Target: tautomerase cis-CaaD-like domain-containing protein from Opisthokonta (possibly one domain of it): MSQSTVCITLYIFRGNPDFYFARHVLAYFTSPEDPGFHETVHAQHEDEGDPWKVDRIHRRVDWALSATYLSHVNVGAVKVWKGREMEPVNVVAATPVEGREKMSDWNCQTFILEGLQALVSEGIRRWSGMTLLKGS

Starting nanobody (VHH), numbered sequentially: QVQLQESGGGLVQPGGSLRLSCAASGSISRFHSMGWYRQTPGNQRELVATIFSDGKAPYADSLKGRFTISRENAENTVYLQMNSLKPEDTAIYYCKYVKNPGIDDDDEYWGQGTQVTVSS

Structure prediction before any mutation:
Amino acid sequence: MSQSTVCITLYIFRGNPDFYFARHVLAYFTSPEDPGFHETVHAQHEDEGDPWKVDRIHRRVDWALSATYLSHVNVGAVKVWKGREMEPVNVVAATPVEGREKMSDWNCQTFILEGLQALVSEGIRRWSGMTLLKGS
Amino acid sequence: QVQLQESGGGLVQPGGSLRLSCAASGSISRFHSMGWYRQTPGNQRELVATIFSDGKAPYADSLKGRFTISRENAENTVYLQMNSLKPEDTAIYYCKYVKNPGIDDDDEYWGQGTQVTVSS
Repeated sequence: MSQSTVCITLYIFRGNPDFYFARHVLAYFTSPEDPGFHETVHAQHEDEGDPWKVDRIHRRVDWALSATYLSHVNVGAVKVWKGREMEPVNVVAATPVEGREKMSDWNCQTFILEGLQALVSEGIRRWSGMTLLKGS
Repeated sequence: QVQLQESGGGLVQPGGSLRLSCAASGSISRFHSMGWYRQTPGNQRELVATIFSDGKAPYADSLKGRFTISRENAENTVYLQMNSLKPEDTAIYYCKYVKNPGIDDDDEYWGQGTQVTVSS
């Protein structure tokens, strides 16, 4: 039985003016066993009070080239059976966003944290191995 | 395109008060932050106070307690209430509107500036 590694990198973008709570964060998924596998997941909304939506990008993006790029951190990897590389991506993307515009302490950063927490919970049941690192 | 109209500057005596306003007009599809910076000759613009879309409102440390920033949601207008003004508050005050810093853009707009002069 062959396995694939799904590596998870968080990309962080500066606010304007730049305060830690104003920074944007997205999750970027890749796999060394599948060089064509590139997935982006994050939450965003138009204005304060507008509904949040989950945004997904199914292609390679070099996020370090973005105009507001600040830093990135590899937060670990998940080992899945070959052909199941999308499963950890789907767990993060399923993070609930409905009604969150009504919560002043919830934002794109909390979306990512909740998604990574869900990965830990699901990883115990779904996958043969998981390593998530404490990052920035 | 966003346009900013500033008002409220002028000449006041030390200890006096002024209220600056900045109205944003145009297509409003996203909002990240809106706030005030000030500049004296020969120096860079420095942050005075800003409001983010989530309501957080950081101030420059030395100005907290004397200045209050507030937002009028329906009109996309921010106000800077400046109390207990001192001669060192003399500067050009600029409104800054950040539509969306985003991942791919730094969509910021500046007003023309309004002079605040604190002198006896």

All structures here are computed, and every binding outcome is a prediction drawn from a modeled interface rather than a measurement.

## Variant 1: H32L

Predicted binding after H32L was essentially unchanged from the starting design, the first reference. In CDR1, H32 had rested against target N16 and hydrogen-bonded to its backbone. Leucine cannot make that bond and found no lasting contact, which suggested the histidine was dispensable here. The reference stayed.

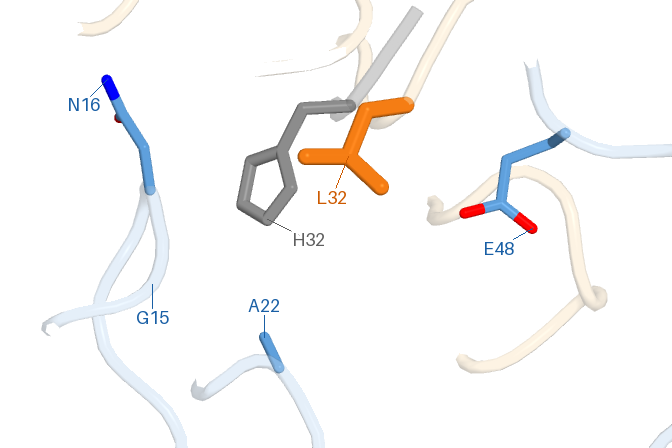
H32L near target G15, N16, A22 and E48, with the old side chain gray, the new one orange and target residues blue. Only one of the repeated predictions is pictured each time, with dashes for its possible hydrogen bonds; a bond that most other predictions lack is treated as absent in the text.

## Variant 2: H32W

Modeled binding after H32W was about the same. Tryptophan also gave up the bond to target N16 and only grazed N16, A22 and E48, so the larger ring apparently added little useful surface. H32 was kept.

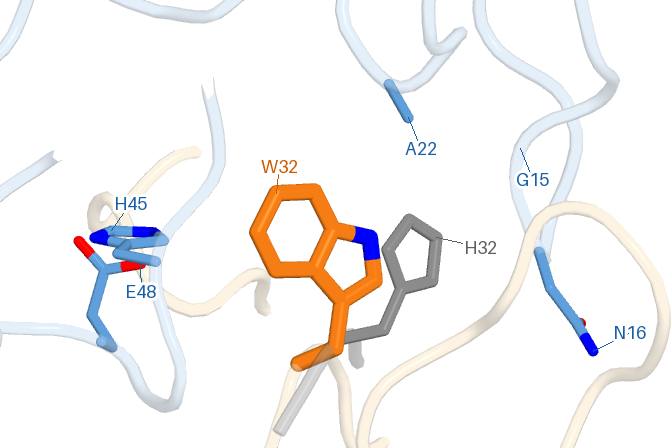
H32W near target G15, N16, A22, H45 and E48.

## Variant 3: P58V

Under P58V, predicted affinity went up. Both proline and valine at this CDR2 position lay against target F19 and F21, so the contacts alone did not explain the gain. Branched valine may fit the two rings better, or free a backbone that proline had restrained. This became the reference.

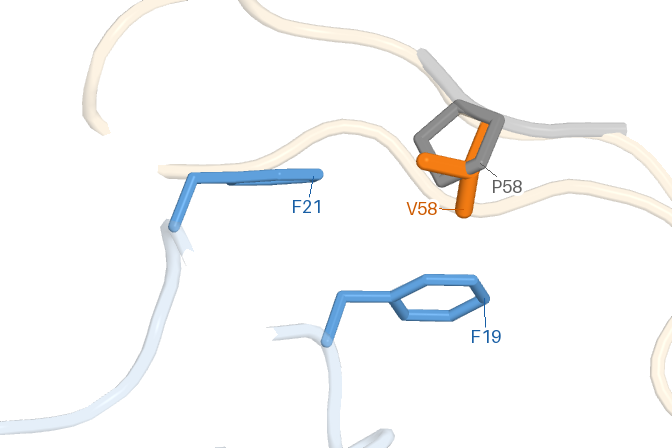
P58V beside target F19 and F21.

## Variant 4: D106L

Once D106L was introduced, the modeled interaction strengthened. The CDR3 aspartate had touched and hydrogen-bonded to target N16, whereas leucine spread across G15, N16 and T68. Broader coverage without a charge to desolvate plausibly outweighed the lost bond. Elsewhere, binder R30 gained a salt bridge to target E46 and binder S53 a hydrogen bond to E48, while G102 and I103 lost some contacts. L106 was carried forward with V58.

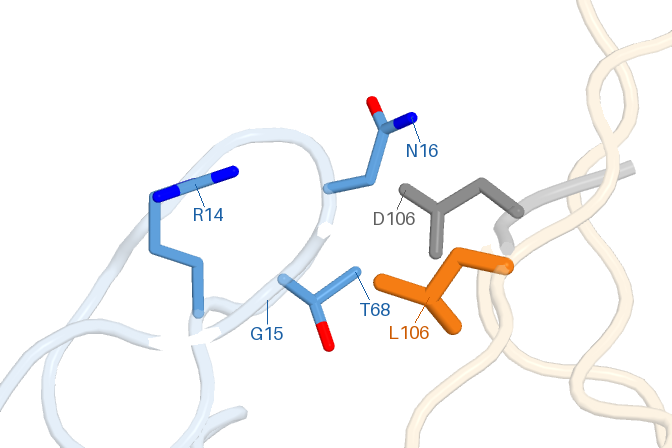
D106L beside target R14, G15, N16 and T68.

## Variant 5: H32L/D54G/N100R

Against the reference, H32L/D54G/N100R was predicted to bind far more poorly. L32 lost the bond to target N16, and CDR2 position 54 only brushed target E48 before and after. In CDR3, R100 reached target H24 and Q44, where asparagine had made no stable contact. The pose shifted, and binder R30 lost its salt bridge to E46. The long arginine may have displaced the binder, but it was not tested alone. None of the changes was kept.

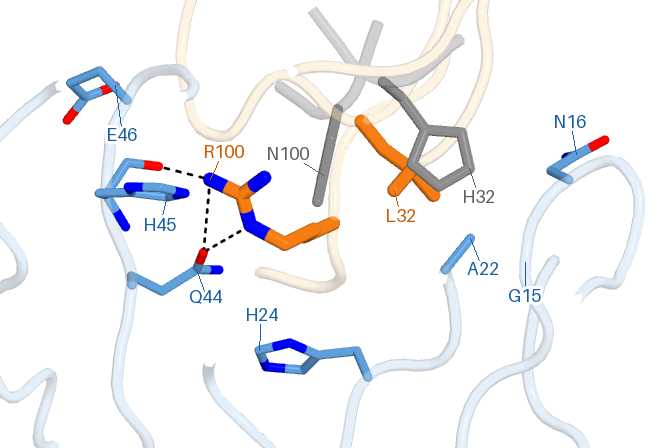
H32L and N100R near target N16, A22, H24, Q44 and E46.

## Variant 6: T50D/F52Y/S53A

The T50D/F52Y/S53A combination severely compromised predicted affinity. In the reference CDR2, T50 touched target P17, F52 covered P17, F19, F21 and A22, and S53 hydrogen-bonded to E48. The variant could not be placed reliably, so its contacts were unknown. Adding a charge and a hydroxyl beside a nonpolar patch, or removing the serine bond, could each have contributed. The reference stayed.

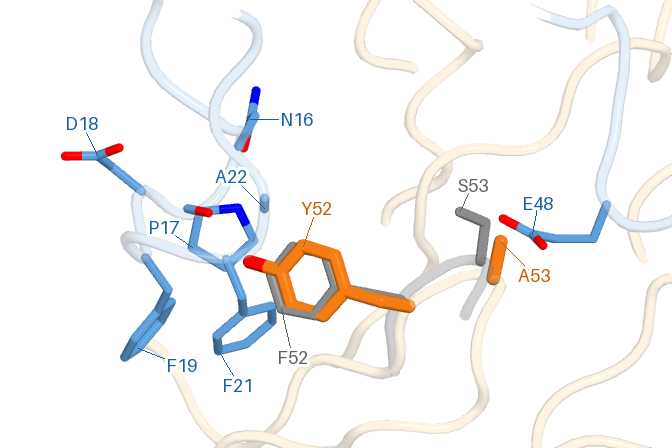
F52Y and S53A laid onto the earlier design's pose, near target P17, F19, F21, A22 and E48.

## Variant 7: K56I

Predicted binding after K56I was roughly unchanged. Isoleucine leaned on target F21 as lysine had, suggesting that this CDR2 contact needed only a stretch of hydrocarbon. Binder S53 lost its hold on target E48 with little apparent cost. K56 was retained.

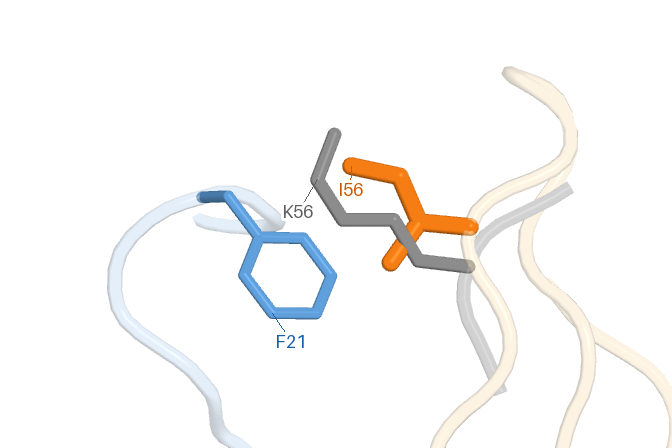
K56I beside target F21.

## Variant 8: F52L

Computed binding after F52L was weaker. Leucine still met target F19 and F21 but no longer reached P17 or A22, and the binder's hydrogen bonds to target residues E46 to E48 rearranged. The broad phenyl ring was probably needed to span the whole nonpolar patch. F52 stayed.

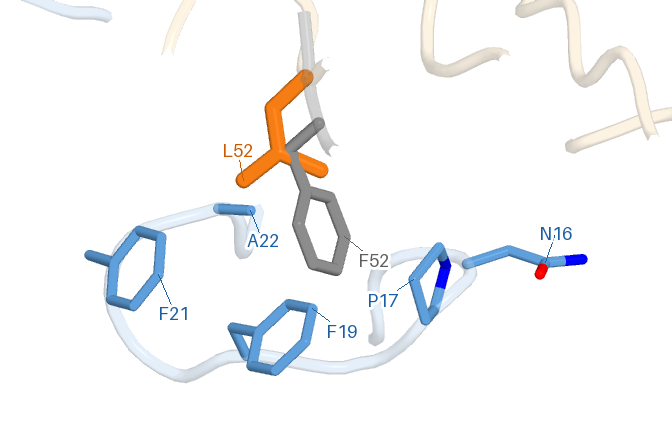
F52L beside target N16, P17, F19, F21 and A22.

## Variant 9: V58G/V98I/I103V

Under V58G/V98I/I103V, predicted affinity fell sharply. Without a side chain, G58 scarcely met target F19 and F21. In CDR3, I98 touched target N16 as valine had, while V103 kept H42 and W63 and exchanged H24 for F13. Lost packing at 58 was a plausible cause, but this variant could not separate the changes. All were dropped.

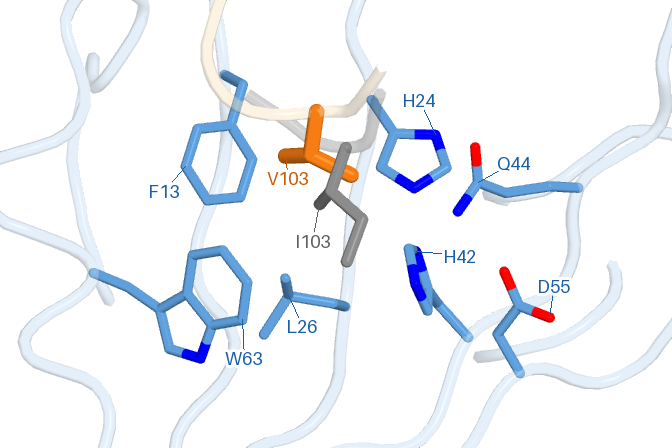
I103V among target F13, H24, H42 and W63.

## Variant 10: T50D

Once T50D was introduced alone, the modeled interaction weakened drastically. No trustworthy pose emerged. Threonine had sat against target P17, whose ring offers a carboxylate no hydrogen-bond donor, so burying a charge there was probably costly. This change could by itself account for variant 6, leaving the effects of F52Y and S53A unknown. T50 was kept.

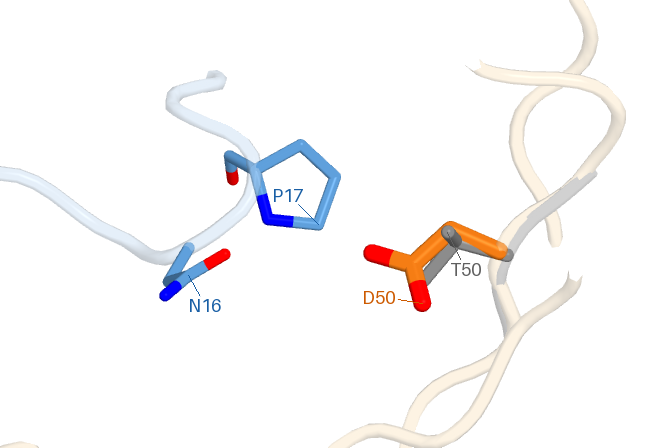
T50D laid onto the earlier design's pose, near target N16 and P17.

## Variant 11: I28R

Against the reference, I28R was predicted to give a much poorer binder. Neither residue made a lasting target contact, but nearby binder R30 lost its salt bridge to target E46, and binder F31 its backbone hydrogen bond to target D47. The effect looked indirect: isoleucine may support the shape of CDR1 in a way that charged arginine cannot. I28 stayed.

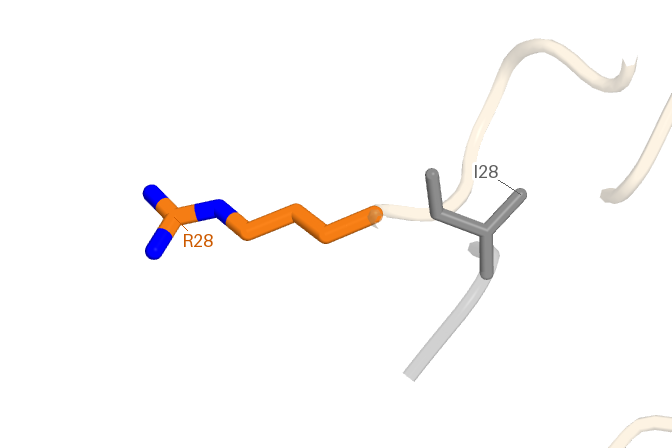
I28R with the old binder laid onto the new pose and no target residue close enough to draw.

## Variant 12: I103L

The I103L change left predicted affinity about where it was. Leucine kept the contacts with target H24, H42 and W63, and added F13 and backbone hydrogen bonds to S66 and T68, while binder D104 lost its backbone bond to S66. This largely aromatic site seemed to accept either isomer. The reference stayed.

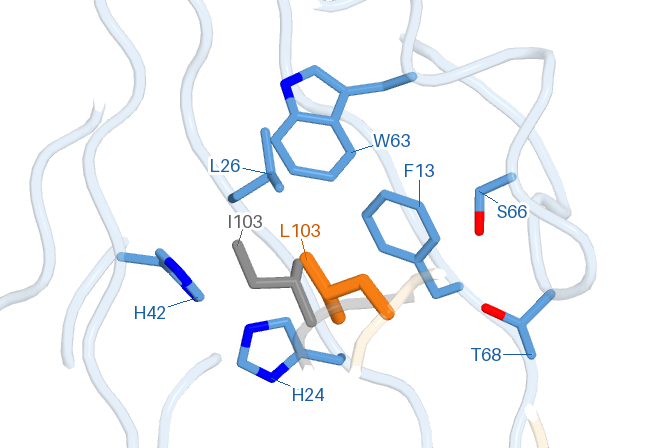
I103L among target F13, H24, H42, W63, S66 and T68.

## Variant 13: D54G/A57T/D104V

Predicted binding after D54G/A57T/D104V was improved. D54 had only brushed target E48, whereas G54 made a backbone hydrogen bond to it, perhaps helped by added flexibility and the removal of a like charge. Position 57 had no persistent contact either way. In CDR3, D104 had touched and backbone-bonded to target S66; V104 instead nestled against F13 and W63, suitable partners for a nonpolar side chain, and backbone-bonded to T68. No change could be credited individually, and all three entered the new reference.

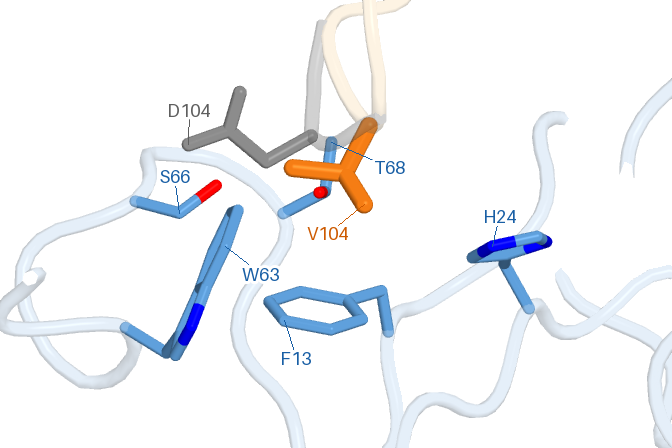
D104V near target F13, H24, W63, S66 and T68.

## Variant 14: T57A/V104T/L106D

Modeled binding after T57A/V104T/L106D was far weaker. Position 57 again stayed clear of the target. T104, similar to valine in shape but polar, left target F13 and W63 and only skimmed S66, A67 and T68. D106 regained its hydrogen bond to N16 but lost leucine's wider packing, and added contacts from binder I103 did not compensate. The result agreed with variant 4 on position 106, though the loss could not be apportioned. The reference stayed.

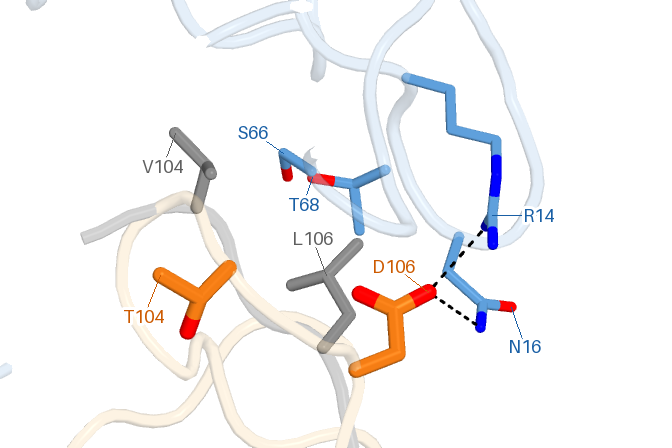
V104T and L106D near target R14, N16, S66 and T68, with the old binder laid onto the new pose.

## Variant 15: V98I

Under V98I, predicted affinity dropped steeply. Valine had rested on target N16, and the variant gave no dependable pose. An extra carbon might crowd this spot or disturb CDR3. However, I98 had still touched N16 in variant 9, also predicted to be far weaker, so the cause remained uncertain. V98 was kept.

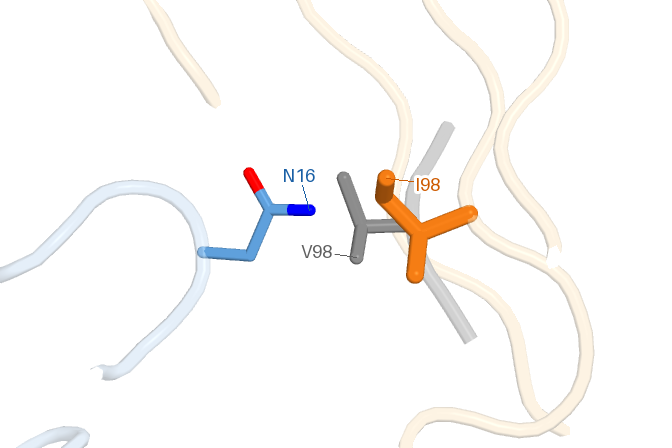
V98I beside target N16.

## What the predictions favor

The best design was variant 13, carrying D54G/A57T/P58V/D104V/D106L. It had a confidently modeled interface and was predicted to bind far better than the start.

Final sequence: QVQLQESGGGLVQPGGSLRLSCAASGSISRFHSMGWYRQTPGNQRELVATIFSGGKTVYADSLKGRFTISRENAENTVYLQMNSLKPEDTAIYYCKYVKNPGIVDLDEYWGQGTQVTVSS

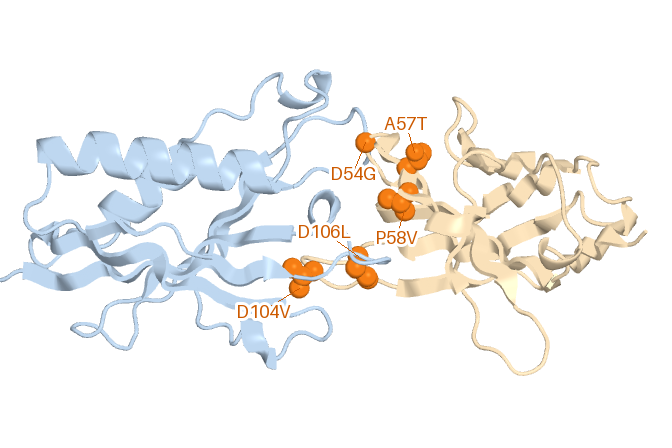
The final complex, with the target pale blue, the binder pale orange and side chains that differ from the start as orange spheres.

The predictions favored nonpolar cover on two target patches. On P17, F19, F21 and A22, this meant an aromatic ring at binder position 52, valine at 58 and uncharged threonine at 50, with lysine or isoleucine serving at 56. Around target F13 and W63, isoleucine or leucine suited binder position 103, and valine at 104 belonged to the best combination.

Polar contacts complemented these patches. Binder H32, S33, K96 and E108 hydrogen-bonded to target N16, although H32 was replaceable in the starting design. Against that same target residue, the models preferred valine at 98 and leucine over aspartate at 106. The acidic target loop from E46 to E48 was held by the positive charge of binder R30 and the backbones of R30, F31 and G54.

The single changes to avoid, by these predictions, were aspartate at 50, leucine at 52, isoleucine at 98 and arginine at 28, a position that mattered even without steady contact with the target.